# Design review: a minibinder against an anti-sigma factor antagonist

The target is an anti-sigma factor antagonist from Thermotogota.

Target sequence: MNDLKIQSKTEEKRVIVYISGDIDAYHSPKLKEEMDTFVNGELSDIALDLSDVPYIDSAGLGTLVSILRETRNAKKALKLVGLRQNIKRIFEMTRLDKIFDVYDTLEESAVGNKRVGGSY

Starting binder sequence: SPEEVAEKIREAIEELRELVKNGGDWDAIFKKLFKVFAVVIPYLRQIDEDEDFEEKIEEIVDEFVELLKEILGLD

Computed backbone of the complex, before any changes:
């Protein structure tokens, strides 16, 4: 179990939230609570950098969907960035990659387009 | 067996669908959504390794995606 750490950086038009550690049943309440502050914040573009997240379980996935619902209710954009391959596979098999806006890099997420093209 | 796994996934999704249809509150919907993922995740390796199994569950997964769109207010 890797402890969850959350850091943020405000860029010109968005907040970037850096997550490291496991997103599981134990850590999900903290993730949800911290994300609520960004959802209620001033910026409408939230990029969640998951490149340092090695593991997500079923509670973690449910929590991400809950966060997506809250961001949509607030009329904001939630972008997931840098999913590791094992987690990317989970998203593909569950079709969550069709529900979330997923990007390989922060730079790609800044232009607001989903990933275009083939396999990586 | 692949068919038993597919049936468990279908049952979990149908329970979620009925809750959403009947106007369940978000706490109940979230708990059921959590259970759908809990049923699916242990079998992801089997899904990935068996193309016939993946094809069998494609319709079920498509139904799940449509249900998620409804929950999230997506068209």
């Amino acid at each position: 179990m890797n402890d969850l750490k959350i850091q943020s950086k405000t860029e010109e038009k968005r907040v970037i939230v850096y997550i490291s550690g496991d997103i599981d049943a134990y850590h999900s309440p903290k993730l949800k609570e911290e994300m609520d502050t960004f959802v209620n914040g001033e910026l409408s573009d939230i990029a969640l950098d998951l490149s340092d997240v090695p593991y997500i379980d079923s509670a973690g996935l449910g929590t991400l969907v809950s966060i997506l619902r809250e961001t949509r209710n607030a009329k904001k954009a939630l972008k997931l960035v840098g999913l590791r391959q094992n987690i990317k596979r989970i998203f593909e098999m569950t079709r969550l990659d069709k529900i979330f806006d997923v990007y390989d890099t922060l730079e790609e997420s800044a232009v607001g387009n989903k990933r275009v093209g083939g396999s990586y | 067996s692949p068919e038993e796994v597919a049936e468990k996934i279908r049952e979990a999704i149908e329970e979620l669908r009925e809750l959403v249809k009947n106007g369940g509150d978000w706490d109940a919907i979230f708990k059921k959504l959590f259970k759908v993922f809990a049923v699916v995740i242990p079998y992801l390796r089997q899904i990935d390794e068996d193309e016939d199994f993946e094809e069998k569950i494609e319709e079920i997964v498509d139904e799940f995606v449509e249900l998620l769109k409804e929950i999230l207010g997506l068209d």

All structures and outcomes here are computed predictions, and none has been tested by experiment.

## 1. V61S

The V61S variant looks like a worse binder in the prediction than the running best, here the starting design. Binder Val61, in helix 4, rests against target Arg95. Serine keeps that contact and adds a hydrogen bond to the backbone of target Met93. In this setting, the bond may not repay the cost of burying a hydroxyl, and valine stays.

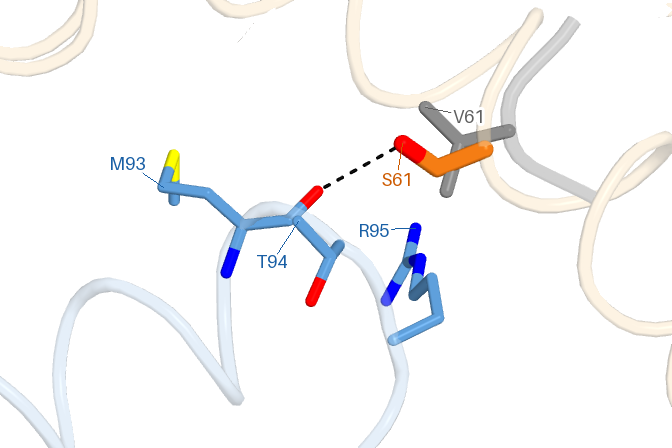
V61S beside target Met93, Thr94 and Arg95, with the old side chain in gray, the new one in orange and target residues in blue. Each close-up shows one of several predicted models, with close polar atoms joined by dashes; a bond that most other predictions lack is treated as absent in the text.

## 2. F30L+E58L+V65R

With F30L+E58L+V65R, binding is expected to increase relative to the running best. In binder helix 2, Leu30 meets target Gly62 and Ser66 as phenylalanine did. In helix 4, position 58 only grazes target Arg95 before and after, while Arg65 extends valine's contact with that residue to target Lys98 and Ile99.

Arginine's long stem may supply useful packing despite the nearby positive charges, but no single swap can take the credit. All three carry forward.

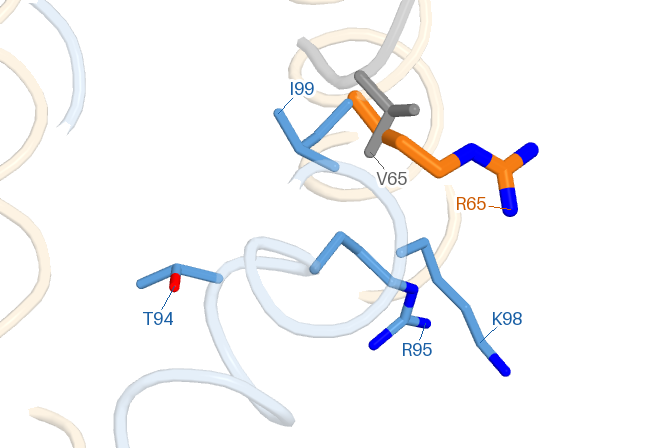
V65R with target Thr94, Arg95, Lys98 and Ile99.

## 3. L58P

The predicted effect of L58P is unfavorable for binding. Proline gives up binder Leu58's marginal contact with target Arg95. Binder Ile41, Leu44 and Leu68 also lose target Ser58, Ile90 and Ile99, respectively, although new contacts form with target Val65 and Thr94. Proline cannot donate a backbone hydrogen bond, so a distorted helix 4 could explain these scattered changes. Leucine stays.

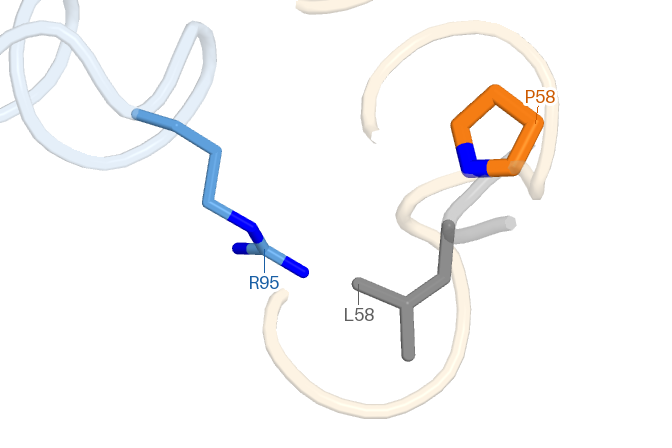
L58P near target Arg95.

## 4. W26T

As a variant of the running best, W26T is predicted to be a far weaker binder. Binder Trp26, in helix 2, lies against target Ser66 and Arg69. Threonine trades that packing for a hydrogen bond to the arginine, and the binder shifts, rearranging the contacts of its Leu30, Phe34 and Phe37. The broad indole ring probably helps seat the helix, and it is kept.

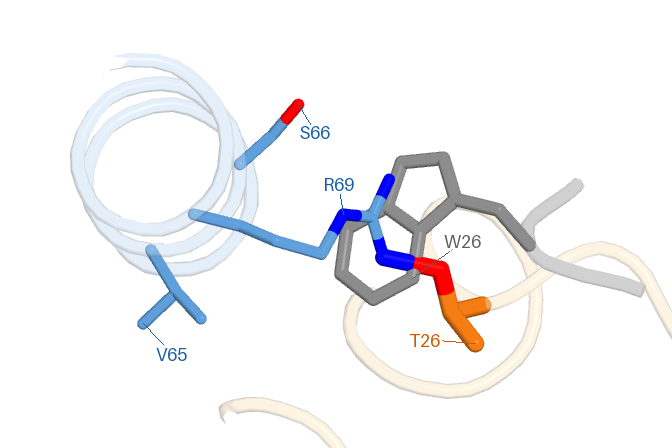
W26T with target Val65, Ser66 and Arg69.

## 5. A38G

As modelled, the A38G variant looks like a better binder than the running best. Binder position 38, in helix 2, only brushes target Ser58 with either residue. Nearby, binder Val40 gains target Met93 and Thr94, and binder Ile41 gains target Ile90, while some packing on target Ser66, Thr94 and Ile99 is lost elsewhere. Removing the methyl group may let the helix settle differently. Gly38 joins the running best.

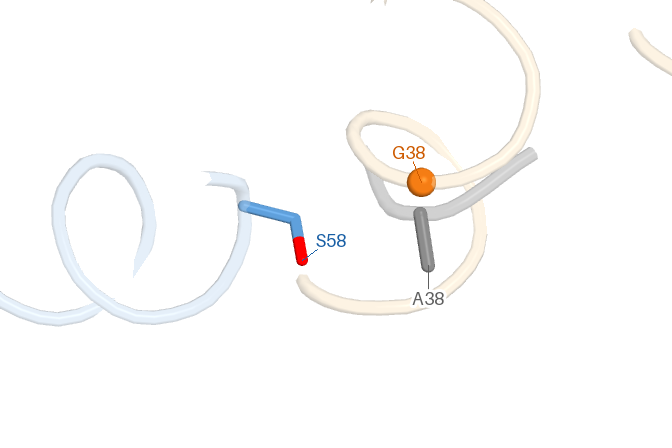
A38G next to target Ser58.

## 6. W26F

With W26F, binding is expected to fall sharply relative to the running best. Binder Trp26 here donates a hydrogen bond to target Ser66 and lies against both it and target Arg69. Phenylalanine, with no ring NH, retains only the arginine contact. The binder moves, and its Phe37 leaves target Ser58 and Leu61. An aromatic ring alone seems insufficient, so the swap is dropped.

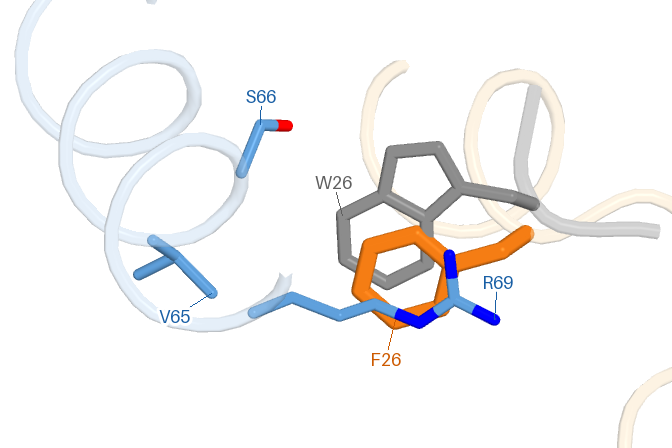
W26F with target Val65, Ser66 and Arg69.

## 7. W26N

The computed effect of W26N is strongly unfavorable for binding. The variant cannot be placed reliably on the target, so its contacts are unknown. Asparagine can donate a hydrogen bond, but probably lacks the reach and surface that binder Trp26 offers target Ser66 and Arg69. Tryptophan remains.

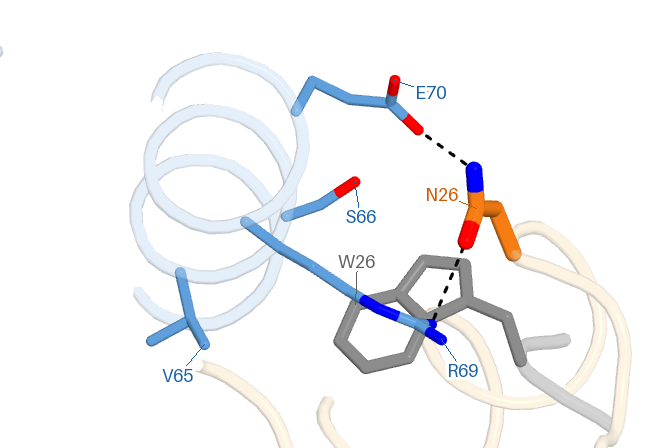
W26N with target Val65, Ser66, Arg69 and Glu70.

## 8. F34I

F34I is predicted to make a stronger binder than the running best. Binder Phe34, in helix 2, covers target Ala59 and Gly62, and isoleucine holds both while adding target Ser58. These small residues leave the target helix exposed, and a compact, branched side chain may fit closely against it. Ile34 carries forward.

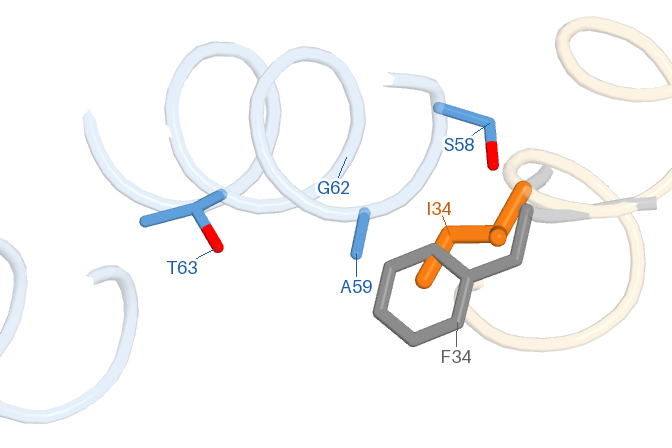
F34I with target Ser58, Ala59, Gly62 and Thr63.

## 9. W26F

With binder Ile34 in place, the W26F variant looks like a worse binder in the prediction than the running best. Both rings lie against target Ser66 and Arg69, and binder Leu33 gains target Val65. The contacts do not explain the loss, which is milder than in variant 6, though the smaller ring may cover the site less fully. Trp26 stays.

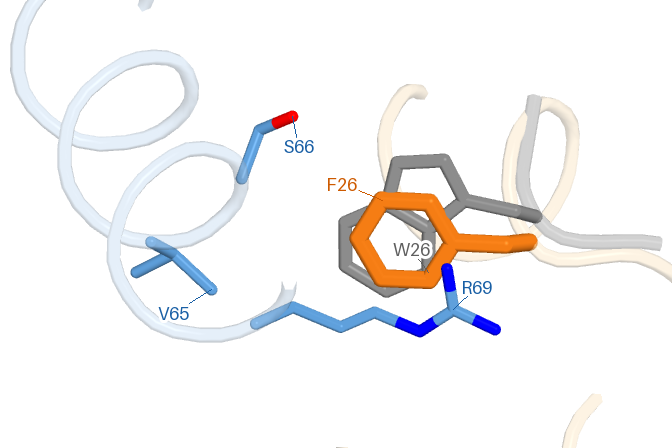
W26F beside target Val65, Ser66 and Arg69.

## 10. D48E+L72Q+L74G

Once D48E+L72Q+L74G is introduced, binding is expected to drop far below that of the running best. Beforehand, binder Asp48 in helix 3 forms a salt bridge with target Arg89. Binder Leu72 in helix 4 touches target Val65 and Arg69, with a backbone hydrogen bond to target Arg72, and Leu74 in the binder's tail meets target Arg72 and Ile99.

The variant has no dependable placement. Losing both nonpolar leucines is a plausible cause, but their effect cannot be separated from that of the longer acid. None of the swaps is kept.

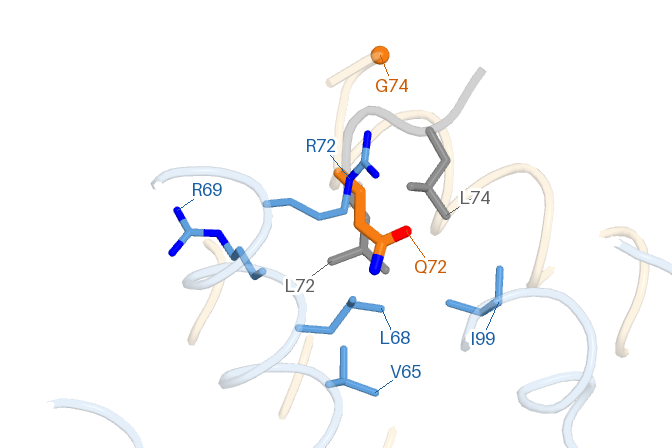
L72Q+L74G, laid onto the earlier design's pose, with target Val65, Leu68, Arg69, Arg72 and Ile99.

## 11. F37H

The modelled effect of F37H is highly unfavorable for binding. Binder Phe37, in helix 2, sits among target Ser58, Leu61, Gly62, Val65, Thr94 and Leu96. Histidine loses target Gly62 and Val65, and binder Ile34 also parts from that glycine. The smaller, polar ring probably suits this largely hydrophobic pocket poorly. Phenylalanine is retained.

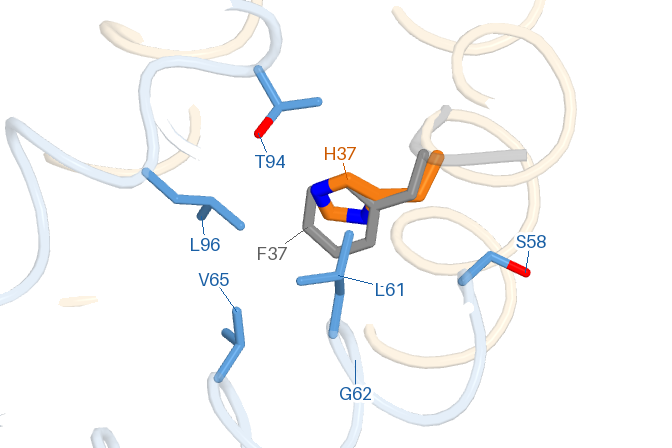
F37H among target Ser58, Leu61, Gly62, Val65, Thr94 and Leu96.

## 12. I34Y

As a variant of the running best, I34Y is predicted to bind about equally well. Tyrosine keeps target Ala59 and Gly62 but loses target Ser58. These are the contacts binder Phe34 had, so touching the serine is unlikely to be the whole explanation for variant 8. With no clear gain, Ile34 stays.

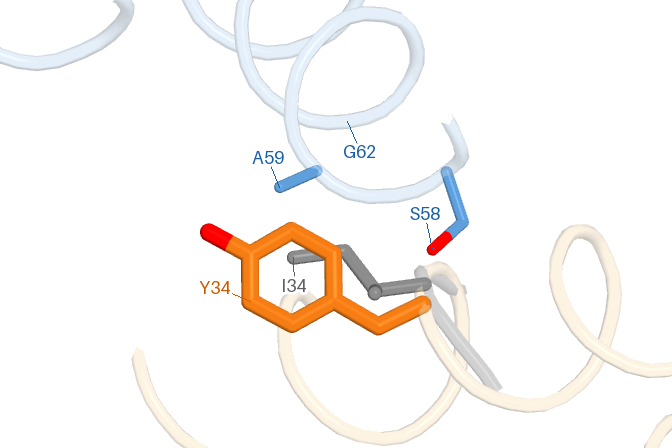
I34Y with target Ser58, Ala59 and Gly62.

## 13. D48V

In the prediction, the D48V variant looks like a worse binder than the running best. Binder Asp48 rests against target Arg89 and pairs with its charge. Valine touches target Met93 instead, and binder Ile34 loses target Gly62. The new nonpolar contact apparently cannot replace the salt bridge, so aspartate is kept.

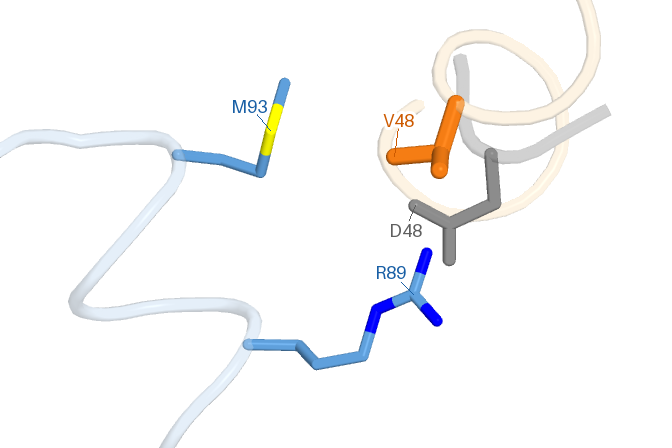
D48V with target Arg89 and Met93.

## 14. V61S

With V61S on the current background, binding is expected to increase relative to the running best. Serine preserves valine's contacts with target Thr94 and Arg95 and adds a hydrogen bond to the backbone of target Met93.

The same bond formed in variant 1, which fared worse, but there binder position 61 lacked the threonine contact. The swaps adopted since may seat the hydroxyl more favorably, though which of them matters is unresolved. Ser61 carries forward.

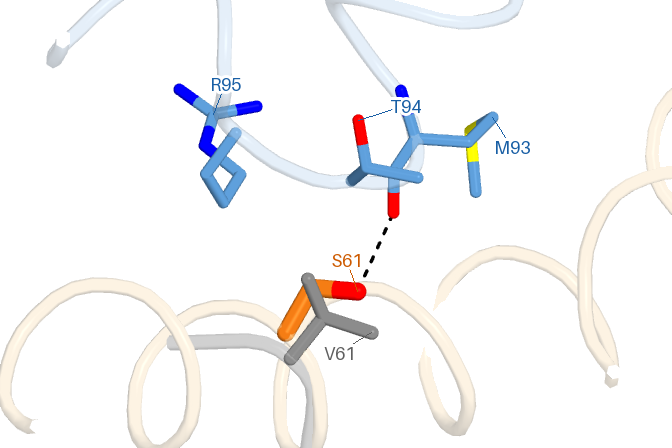
V61S with target Met93, Thr94 and Arg95.

## 15. E49A

The predicted effect of E49A is unfavorable for binding. Neither residue at binder position 49, in helix 3, makes a lasting target contact. Elsewhere, binder Phe37 and Val40 lose target Thr94, and binder Ile47 loses target Met93. Gains include a hydrogen bond from binder Arg45 to target Tyr55. The effect appears indirect, with no clear cause in the contacts, and Glu49 remains.

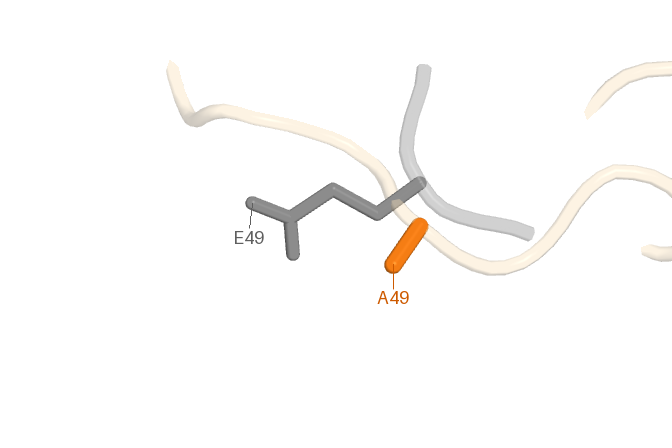
E49A, with no target residue close enough to be drawn.

## 16. W26F

Made alongside binder Ser61, W26F is predicted to give a weaker binder than the running best. Phenylalanine still lies against target Ser66 and Arg69 but loses tryptophan's hydrogen bond to the serine. Since variant 9 fell behind without that bond at stake, ring size probably matters too. Trp26 is kept.

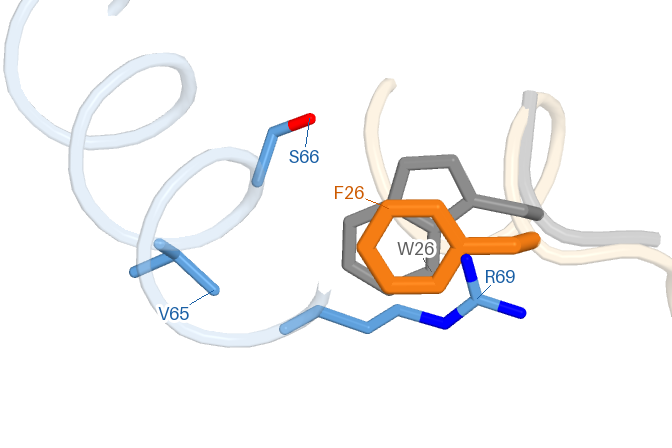
W26F against target Val65, Ser66 and Arg69.

## The final design and what the target wants

The best design overall carries F30L+F34I+A38G+E58L+V61S+V65R. It is predicted to bind far better than the start, and its interface is modelled with confidence.

Final binder sequence: SPEEVAEKIREAIEELRELVKNGGDWDAILKKLIKVFGVVIPYLRQIDEDEDFEEKILEISDEFRELLKEILGLD

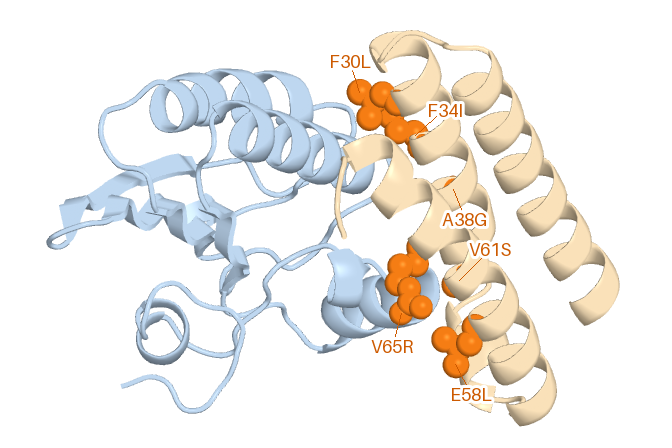
The whole final complex, with the target in pale blue, the binder in pale orange and side chains that differ from the start as orange spheres.

The predictions favor two aromatic anchors on binder helix 2: Trp26 against target Ser66 and Arg69, and Phe37 in the pocket around target Leu61, Val65 and Leu96. Between them, binder position 34 does well with isoleucine or tyrosine, and just beyond them glycine is preferred to alanine at 38.

On helix 3, they favor an acid at binder position 48 facing target Arg89, with nonpolar Leu44 and Ile47 covering target Met93. On helix 4, binder Ser61 can bond to that methionine's backbone, but it helps only in the later background. Binder Leu30, Leu58 and Arg65 are supported only as a group, and the case for keeping Leu72 and Leu74 also rests on a combined variant.

The predictions argue against smaller residues at binder position 26, a polar ring at 37, proline at 58, and removing the acid at 48 or 49. A new hydrogen bond is no guarantee of better predicted binding, and its value seems to depend on the packing around it.